# Designing a minibinder against an Erysipelothrix phosphoesterase

The target is a phosphoesterase from Erysipelothrix, or possibly one domain of it. The site combines loops rich in polar and charged residues with a partly hydrophobic helical surface.

Target sequence: MNILIISDIHGSHERLRDVLNTPYPYDMVVLVGDNLYHGPRNPILEDYNPQKVADQLNGLSVPVLAVRGNCDAEVDQMLLNFSMMQDYTVTNLNNITTYITHGHLLNPVDDGPKKRSRLFISGHTHIPTMNDVDGVMLFNPGSIALPKEGHPNTYGYLSGTTLTTFTLKHEVYMTSSLSYE

Starting binder, 94 residues: MSIDDQAREFLELSKGKIEPSDFTDPEELERYKERMVNHIVALYPYIVWGKDPDDDDSISEEEREERRQRIAEFKKKLQEIRKSDEAKKYFPND

Modelled complex:
Amino acid sequence: MNILIISDIHGSHERLRDVLNTPYPYDMVVLVGDNLYHGPRNPILEDYNPQKVADQLNGLSVPVLAVRGNCDAEVDQMLLNFSMMQDYTVTNLNNITTYITHGHLLNPVDDGPKKRSRLFISGHTHIPTMNDVDGVMLFNPGSIALPKEGHPNTYGYLSGTTLTTFTLKHEVYMTSSLSYE
Amino acid sequence: MSIDDQAREFLELSKGKIEPSDFTDPEELERYKERMVNHIVALYPYIVWGKDPDDDDSISEEEREERRQRIAEFKKKLQEIRKSDEAKKYFPND
Repeated sequence: MNILIISDIHGSHERLRDVLNTPYPYDMVVLVGDNLYHGPRNPILEDYNPQKVADQLNGLSVPVLAVRGNCDAEVDQMLLNFSMMQDYTVTNLNNITTYITHGHLLNPVDDGPKKRSRLFISGHTHIPTMNDVDGVMLFNPGSIALPKEGHPNTYGYLSGTTLTTFTLKHEVYMTSSLSYE
Repeated sequence: MSIDDQAREFLELSKGKIEPSDFTDPEELERYKERMVNHIVALYPYIVWGKDPDDDDSISEEEREERRQRIAEFKKKLQEIRKSDEAKKYFPND
């Protein structure tokens, strides 16, 4: 299965279009939160259009698995045709136990589910990361819209056991194998 | 549903967004509240009519103008609530 992993869209409809037009095949989209609203302190990008982002996401022909970010609320759920209000989820992607959360509500006492996962996906920081710590891959796909700390705009891609972060020009930025046990 | 009822409903539906708690500048807090109002206004025609009136070719120009006026009234009411003591209900760090 080929999985597109997108985070921190913040209403940037042109960046989302570029990512969804990736040359790499995908069977599923994972949204790591902060879809429509620009945020309390973020700049408002020239292509900010939350209505067009909602149309693009609602038009997807593949399954969407989404978690709630700090910029997401019930008013946004009224526009989106997939469930996006859960604070976290635990699932199986390509036989990989995967924990997904935006990262704005992380609680140290809940480390149990994180430790039992092979893949831990988060967003929120807008910083692409890929750190394998004690057999848990700590992965952030970065922001497609508002990258921080000098990083490019990025998205994630999981194909088999190969995890990749791509730039919006669809060039490899980071990559790793999840085959290790 | 009245404009008053809609404005309060949309603010209530927006409370789930995590609000910054460290505003040290009253001007920053007011900018935050205004940014939220502008976002809610942007979503309003899509939630109410499924489409922005300016992009809806299926309605008359008279209906289009009525919808524009409705959006303007909705925004005005949100701004009134934002500037009032009631704002604390929807912006708890106010």

Initially, the binder's first helix meets target Glu74, Val75 and Met78, and the following loop reaches target Arg68, Asn70 and Arg41. Its second helix runs from target Pro40 to Gln51 and Leu79.

All structures and outcomes here come from computation rather than experiment. Each round mutates the baseline, meaning the best design so far.

## Round 1: M36R

Problem: Is M36R an upgrade?

Solution: Yes, a predicted upgrade. In the second helix, binder Met36 rests against target Tyr37, whereas Arg36 makes a backbone hydrogen bond to it. Elsewhere, binder Ser14, Lys15 and Lys17 gain contacts with target Val75, Arg68 and Asp87, respectively, while binder Leu13 loses some packing. The benefit may come from this wider resettling. M36R joins the baseline.

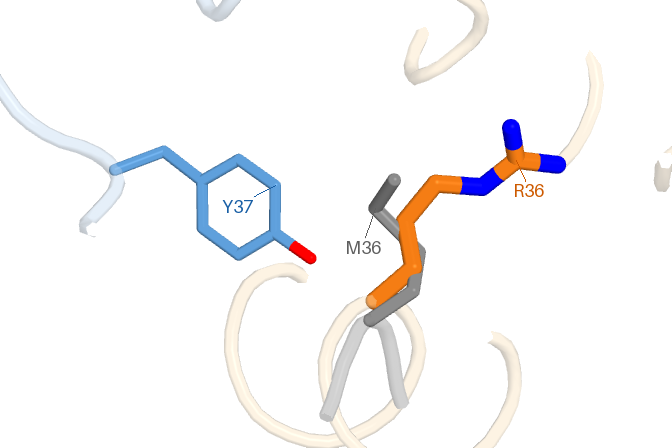
M36R beside target Tyr37, with the old side chain gray, the new one orange and target residues blue. Here and below, any dashes link polar atoms that lie close in one sampled model; some don't hold up in repeat predictions, and the text doesn't count them.

## Round 2: F23Y, H39I and L43F

Problem: Suppose someone swaps in F23Y, H39I and L43F. Would that be an upgrade for binding?

Solution: No, a large predicted downgrade, with no reliable placement of the binder. In the baseline, binder Phe23 grazes target Arg41, binder His39 hydrogen-bonds to target Asp76, and binder Leu43 nestles against target Pro50, Val75 and Leu79. Isoleucine cannot supply histidine's hydrogen bond, and phenylalanine may crowd leucine's space, but no single cause is isolated.

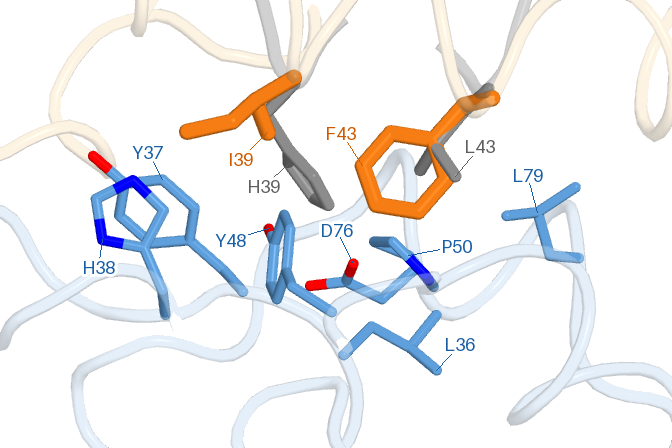
L43F and H39I with target Leu36, Tyr37, Pro50, Asp76 and Leu79.

## Round 3: S14E

Problem: What is the impact of S14E on predicted binding strength?

Solution: Predicted strength decreases sharply. Binder Ser14, in the first helix, lies against target Val75, and the mutant cannot be placed with confidence. A longer, charged side chain probably fits poorly beside that hydrophobic residue.

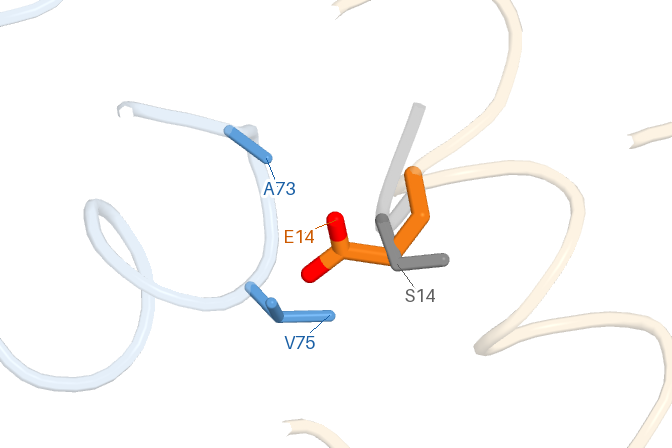
S14E with target Ala73 and Val75.

## Round 4: E19R, R70K and L78A

Problem: How would you describe the impact of E19R, R70K and L78A on binding?

Solution: Negative, according to the prediction. Binder position 19, in the loop, and positions 70 and 78, in the third helix, have no lasting target contact before or after. Yet the binder's loop loses contacts with target Arg68 and Asp87 as its first helix gains packing. The effect seems indirect, perhaps through the charge reversal or altered internal packing.

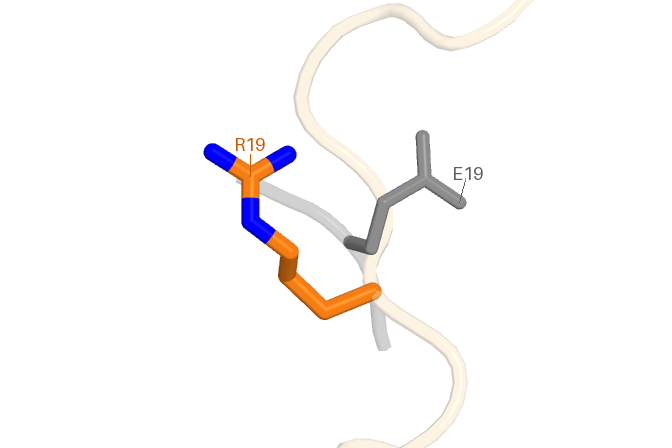
E19R, with no target residue near enough to draw.

## Round 5: P20I, F23L and R35K

Problem: Is predicted binding lower or higher after P20I, F23L and R35K?

Solution: Much lower, as modelled. In the binder's loop, Ile20 keeps proline's contact with target Pro40, and Leu23 packs more fully against target Arg41. In the second helix, binder Arg35 touches target His38 and Ile44 and hydrogen-bonds to the backbones of Pro40 and Asn42. Lysine retains only the His38 and Pro40 contacts. Arginine's branched tip may be needed to span this target loop, though losing proline's rigidity could also matter.

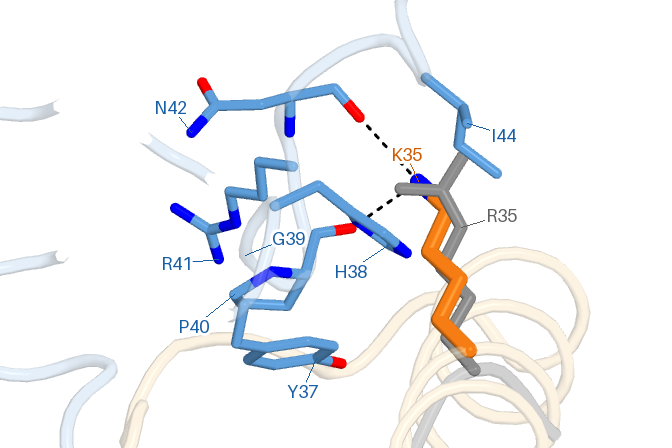
R35K with target His38, Pro40, Asn42 and Ile44.

## Round 6: F10M, K15D and Y32F

Problem: Is the combination of F10M, K15D and Y32F an upgrade?

Solution: No, a large predicted downgrade. The mutated residues' own contacts do not explain it: binder position 10 still skims target Val75, position 15 keeps its backbone bond to target Arg68, and position 32 stays against target Pro40. Elsewhere, binder Asp22 loses its salt bridge to target Arg41 and binder Ile18 leaves target Leu105, suggesting a disturbed loop.

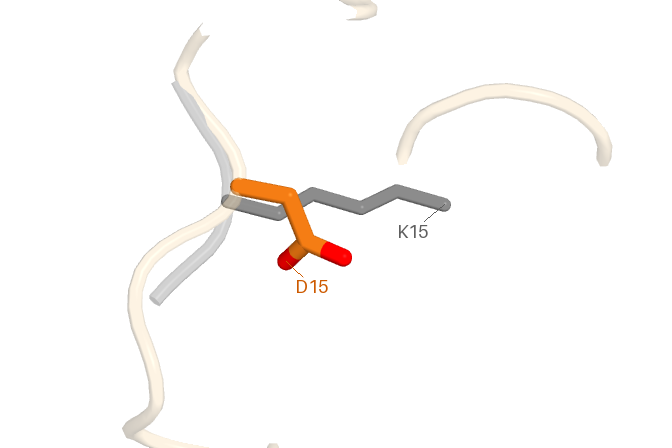
K15D, with no target residue near enough to draw.

## Round 7: S14Y

Problem: Suppose someone swaps in S14Y. Would that be an upgrade for binding?

Solution: No, the prediction is a steep downgrade. The binder docks differently, its Tyr14 touching target Leu65 and Gln86 where serine touches Val75. Together with S14E, this suggests that the original arrangement has little room here, whatever the charge.

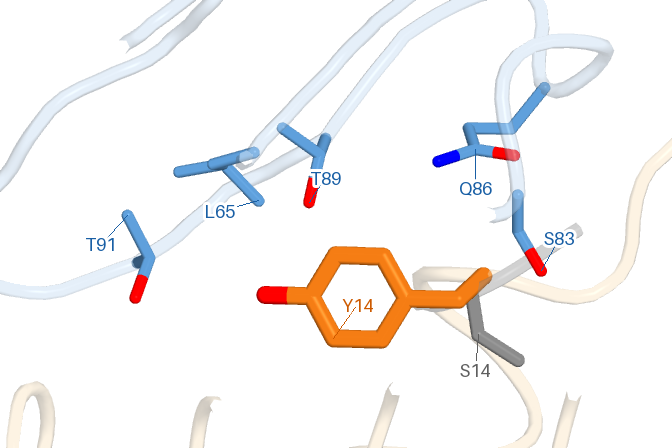
S14Y, with the old binder laid onto the new pose, near target Leu65, Ser83 and Gln86.

## Round 8: F23D

Problem: What does F23D do to predicted binding strength?

Solution: Computed strength decreases. Binder Phe23 only brushes target Arg41, and aspartate makes no lasting contact. Neighbouring binder Asp22 loses its salt bridge to that arginine, so phenylalanine may help shape the loop in a way a second acid cannot.

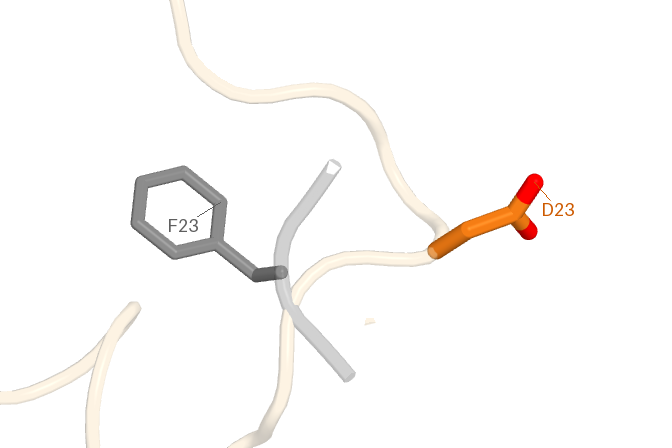
F23D, with the old binder laid onto the new pose and no target residue near enough to draw.

## Round 9: K17S, T24E and Y46R

Problem: How would you describe the impact of K17S, T24E and Y46R on binding?

Solution: Positive, the prediction suggests. In the binder's loop, Lys17 has a salt bridge with target Asp87. Serine instead tucks against target Arg68 and His104, hydrogen-bonding to the latter. Binder position 24 has no steady contact either way.

In the second helix, binder Arg46 preserves tyrosine's packing against target Gln51 and Leu79, adding a hydrogen bond to the Gln51 backbone and a salt bridge with target Asp55. Its long stem and charged tip seem suited to a hydrophobic edge beside an acid. The credit cannot be divided, and all three mutations join the baseline.

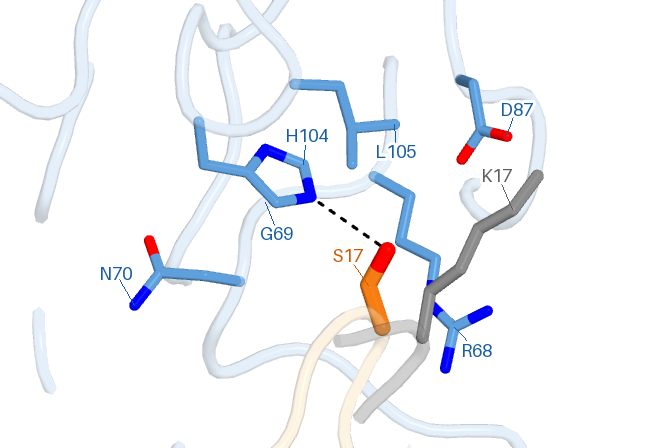
K17S with target Arg68, Asn70, Asp87 and His104.

## Round 10: G16T, I47V and E66R

Problem: Is predicted binding lower or higher after G16T, I47V and E66R?

Solution: Far lower, as computed. Binder Gly16 lightly touches target Arg68, Asn70 and Asp72. Threonine meets target Cys71 instead, while its loop neighbours lose contacts with target Arg68 and Leu105. Binder Val47 keeps isoleucine's contacts with target Met78 and Leu79, and binder position 66 stays off the interface. The loop may need glycine's flexibility, though the other mutations could contribute.

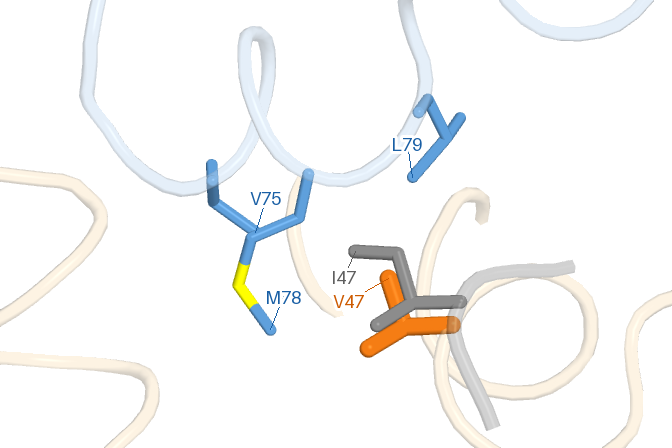
I47V with target Val75, Met78 and Leu79.

## Round 11: P20A

Problem: Is P20A an upgrade?

Solution: No, a major predicted downgrade. Binder Pro20 sits against target Pro40, and alanine loses that contact. Binder Ser17 also shifts toward target Asn70, giving up its Arg68 contact and His104 hydrogen bond. Proline probably provides both packing and loop shape, which would fit round 5, where isoleucine keeps the packing but the design still suffers.

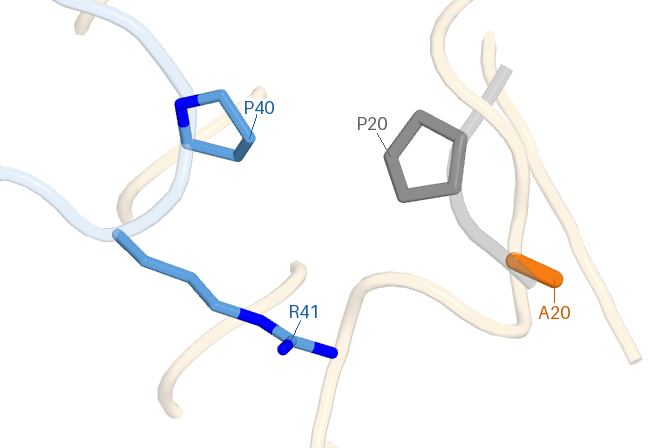
P20A with target Pro40 and Arg41.

## Round 12: G16T, I47V and N93Q

Problem: Suppose someone swaps in G16T, I47V and N93Q. Would that be an upgrade for binding?

Solution: No, a large downgrade is expected. Binder Thr16 again meets target Cys71, and the loop loses bonds to target Arg68 and His104. Binder Val47 retains its partners, while position 93 has none. The repeat points toward G16T, I47V or both.

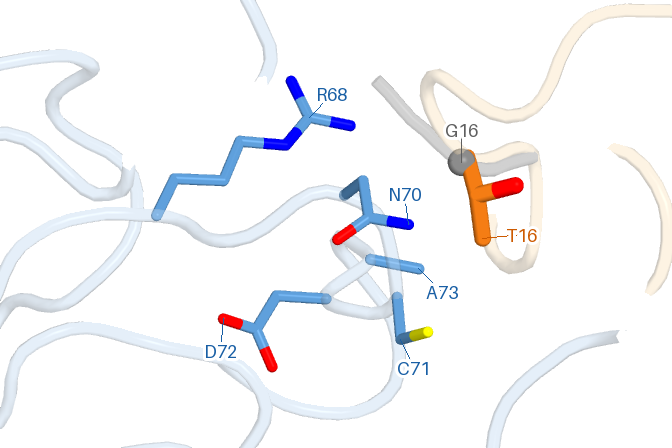
G16T with target Arg68, Asn70, Cys71 and Asp72.

## Round 13: D57E

Problem: What is the impact of D57E on predicted binding strength?

Solution: Predicted strength is about unchanged. This binder loop position keeps its charge and has no steady target contact either way. Binder Asp22 loses a backbone bond to target Arg41, apparently at little cost. The baseline stays.

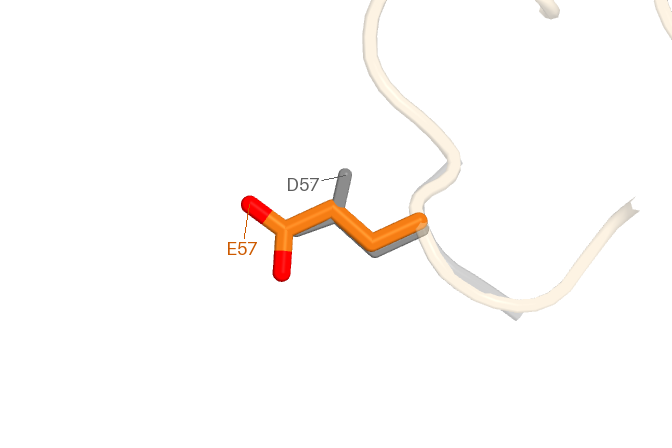
D57E, with no target residue near enough to draw.

## Round 14: G16Q, A42T and L43W

Problem: How would you describe the impact of G16Q, A42T and L43W on binding?

Solution: Strongly negative, in the prediction. Binder Gln16 reaches target Tyr37 and Cys71, and binder Thr42 adds packing against target Gln51. Binder Trp43 extends beyond leucine's partners to target Leu36, Pro50 and Gln51. However, binder Ser17 and Ile18 lose interactions with target Arg68, His104 and Leu105. The added bulk may displace the loop, although no single mutation can be blamed.

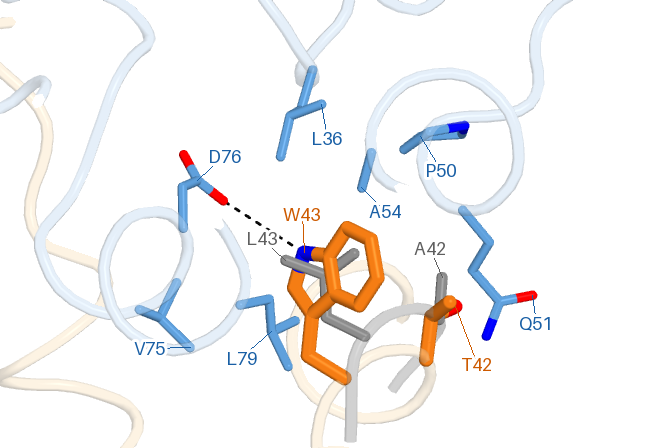
L43W and A42T with target Leu36, Pro50, Gln51, Val75 and Leu79.

## Round 15: D55E

Problem: Is predicted binding lower or higher after D55E?

Solution: Neither; it is modelled as essentially the same. Neither acid at binder loop position 55 steadily touches the target. Binder Arg46 loses its bond to the target Gln51 backbone with little apparent effect. The mutation is not kept.

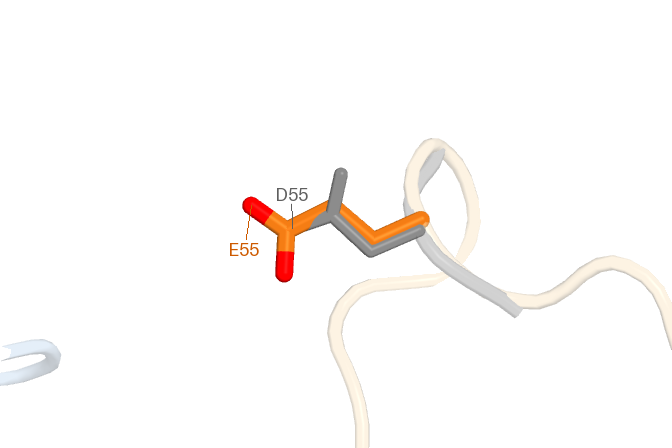
D55E, with no target residue near enough to draw.

## What this target wants

The best design comes from round 9. It carries M36R, K17S, T24E and Y46R, and is predicted to be far better than the start, with a confidently modelled interface.

Final sequence: MSIDDQAREFLELSKGSIEPSDFEDPEELERYKERRVNHIVALYPRIVWGKDPDDDDSISEEEREERRQRIAEFKKKLQEIRKSDEAKKYFPND

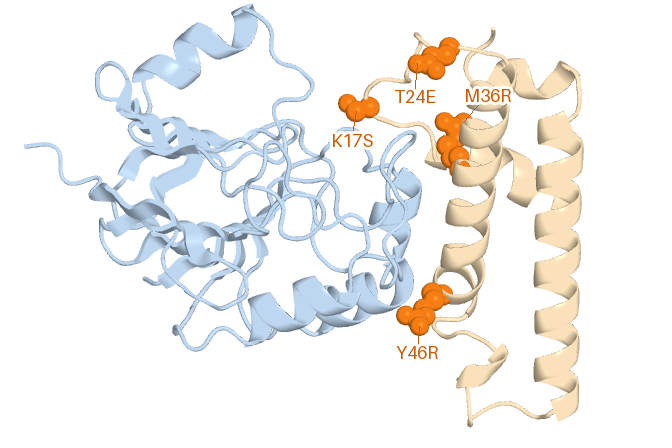
The final complex, with the target pale blue, the binder pale orange and side chains that differ from the start as orange spheres.

Along the binder's second helix, the predictions favor arginines: Arg35 bonding to the target backbone at Pro40 and Asn42, Arg36 beside target Tyr37, and Arg46 paired with target Asp55. Binder His39 offers a hydrogen bond to target Asp76, and binder Asp22 and Glu28 offer acids to target Arg41. Hydrophobic binder residues Phe10, Leu13, Leu43 and Ile47 cover the target patch of Val75, Met78 and Leu79.

In the binder's loop, the favored design has small, polar Ser17 at target His104, hydrophobic Ile18 at target Leu105, and rigid Pro20 at target Pro40.

The predictions argue against large side chains at binder position 14, alanine at 20 and aspartate at 23. Less directly, the combined mutations warn against replacing binder Gly16, Arg35 or His39, enlarging Leu43 or shortening Ile47. Extra contacts seem to be worth little when they pull the binder's loop away from target Arg68, His104 and Leu105.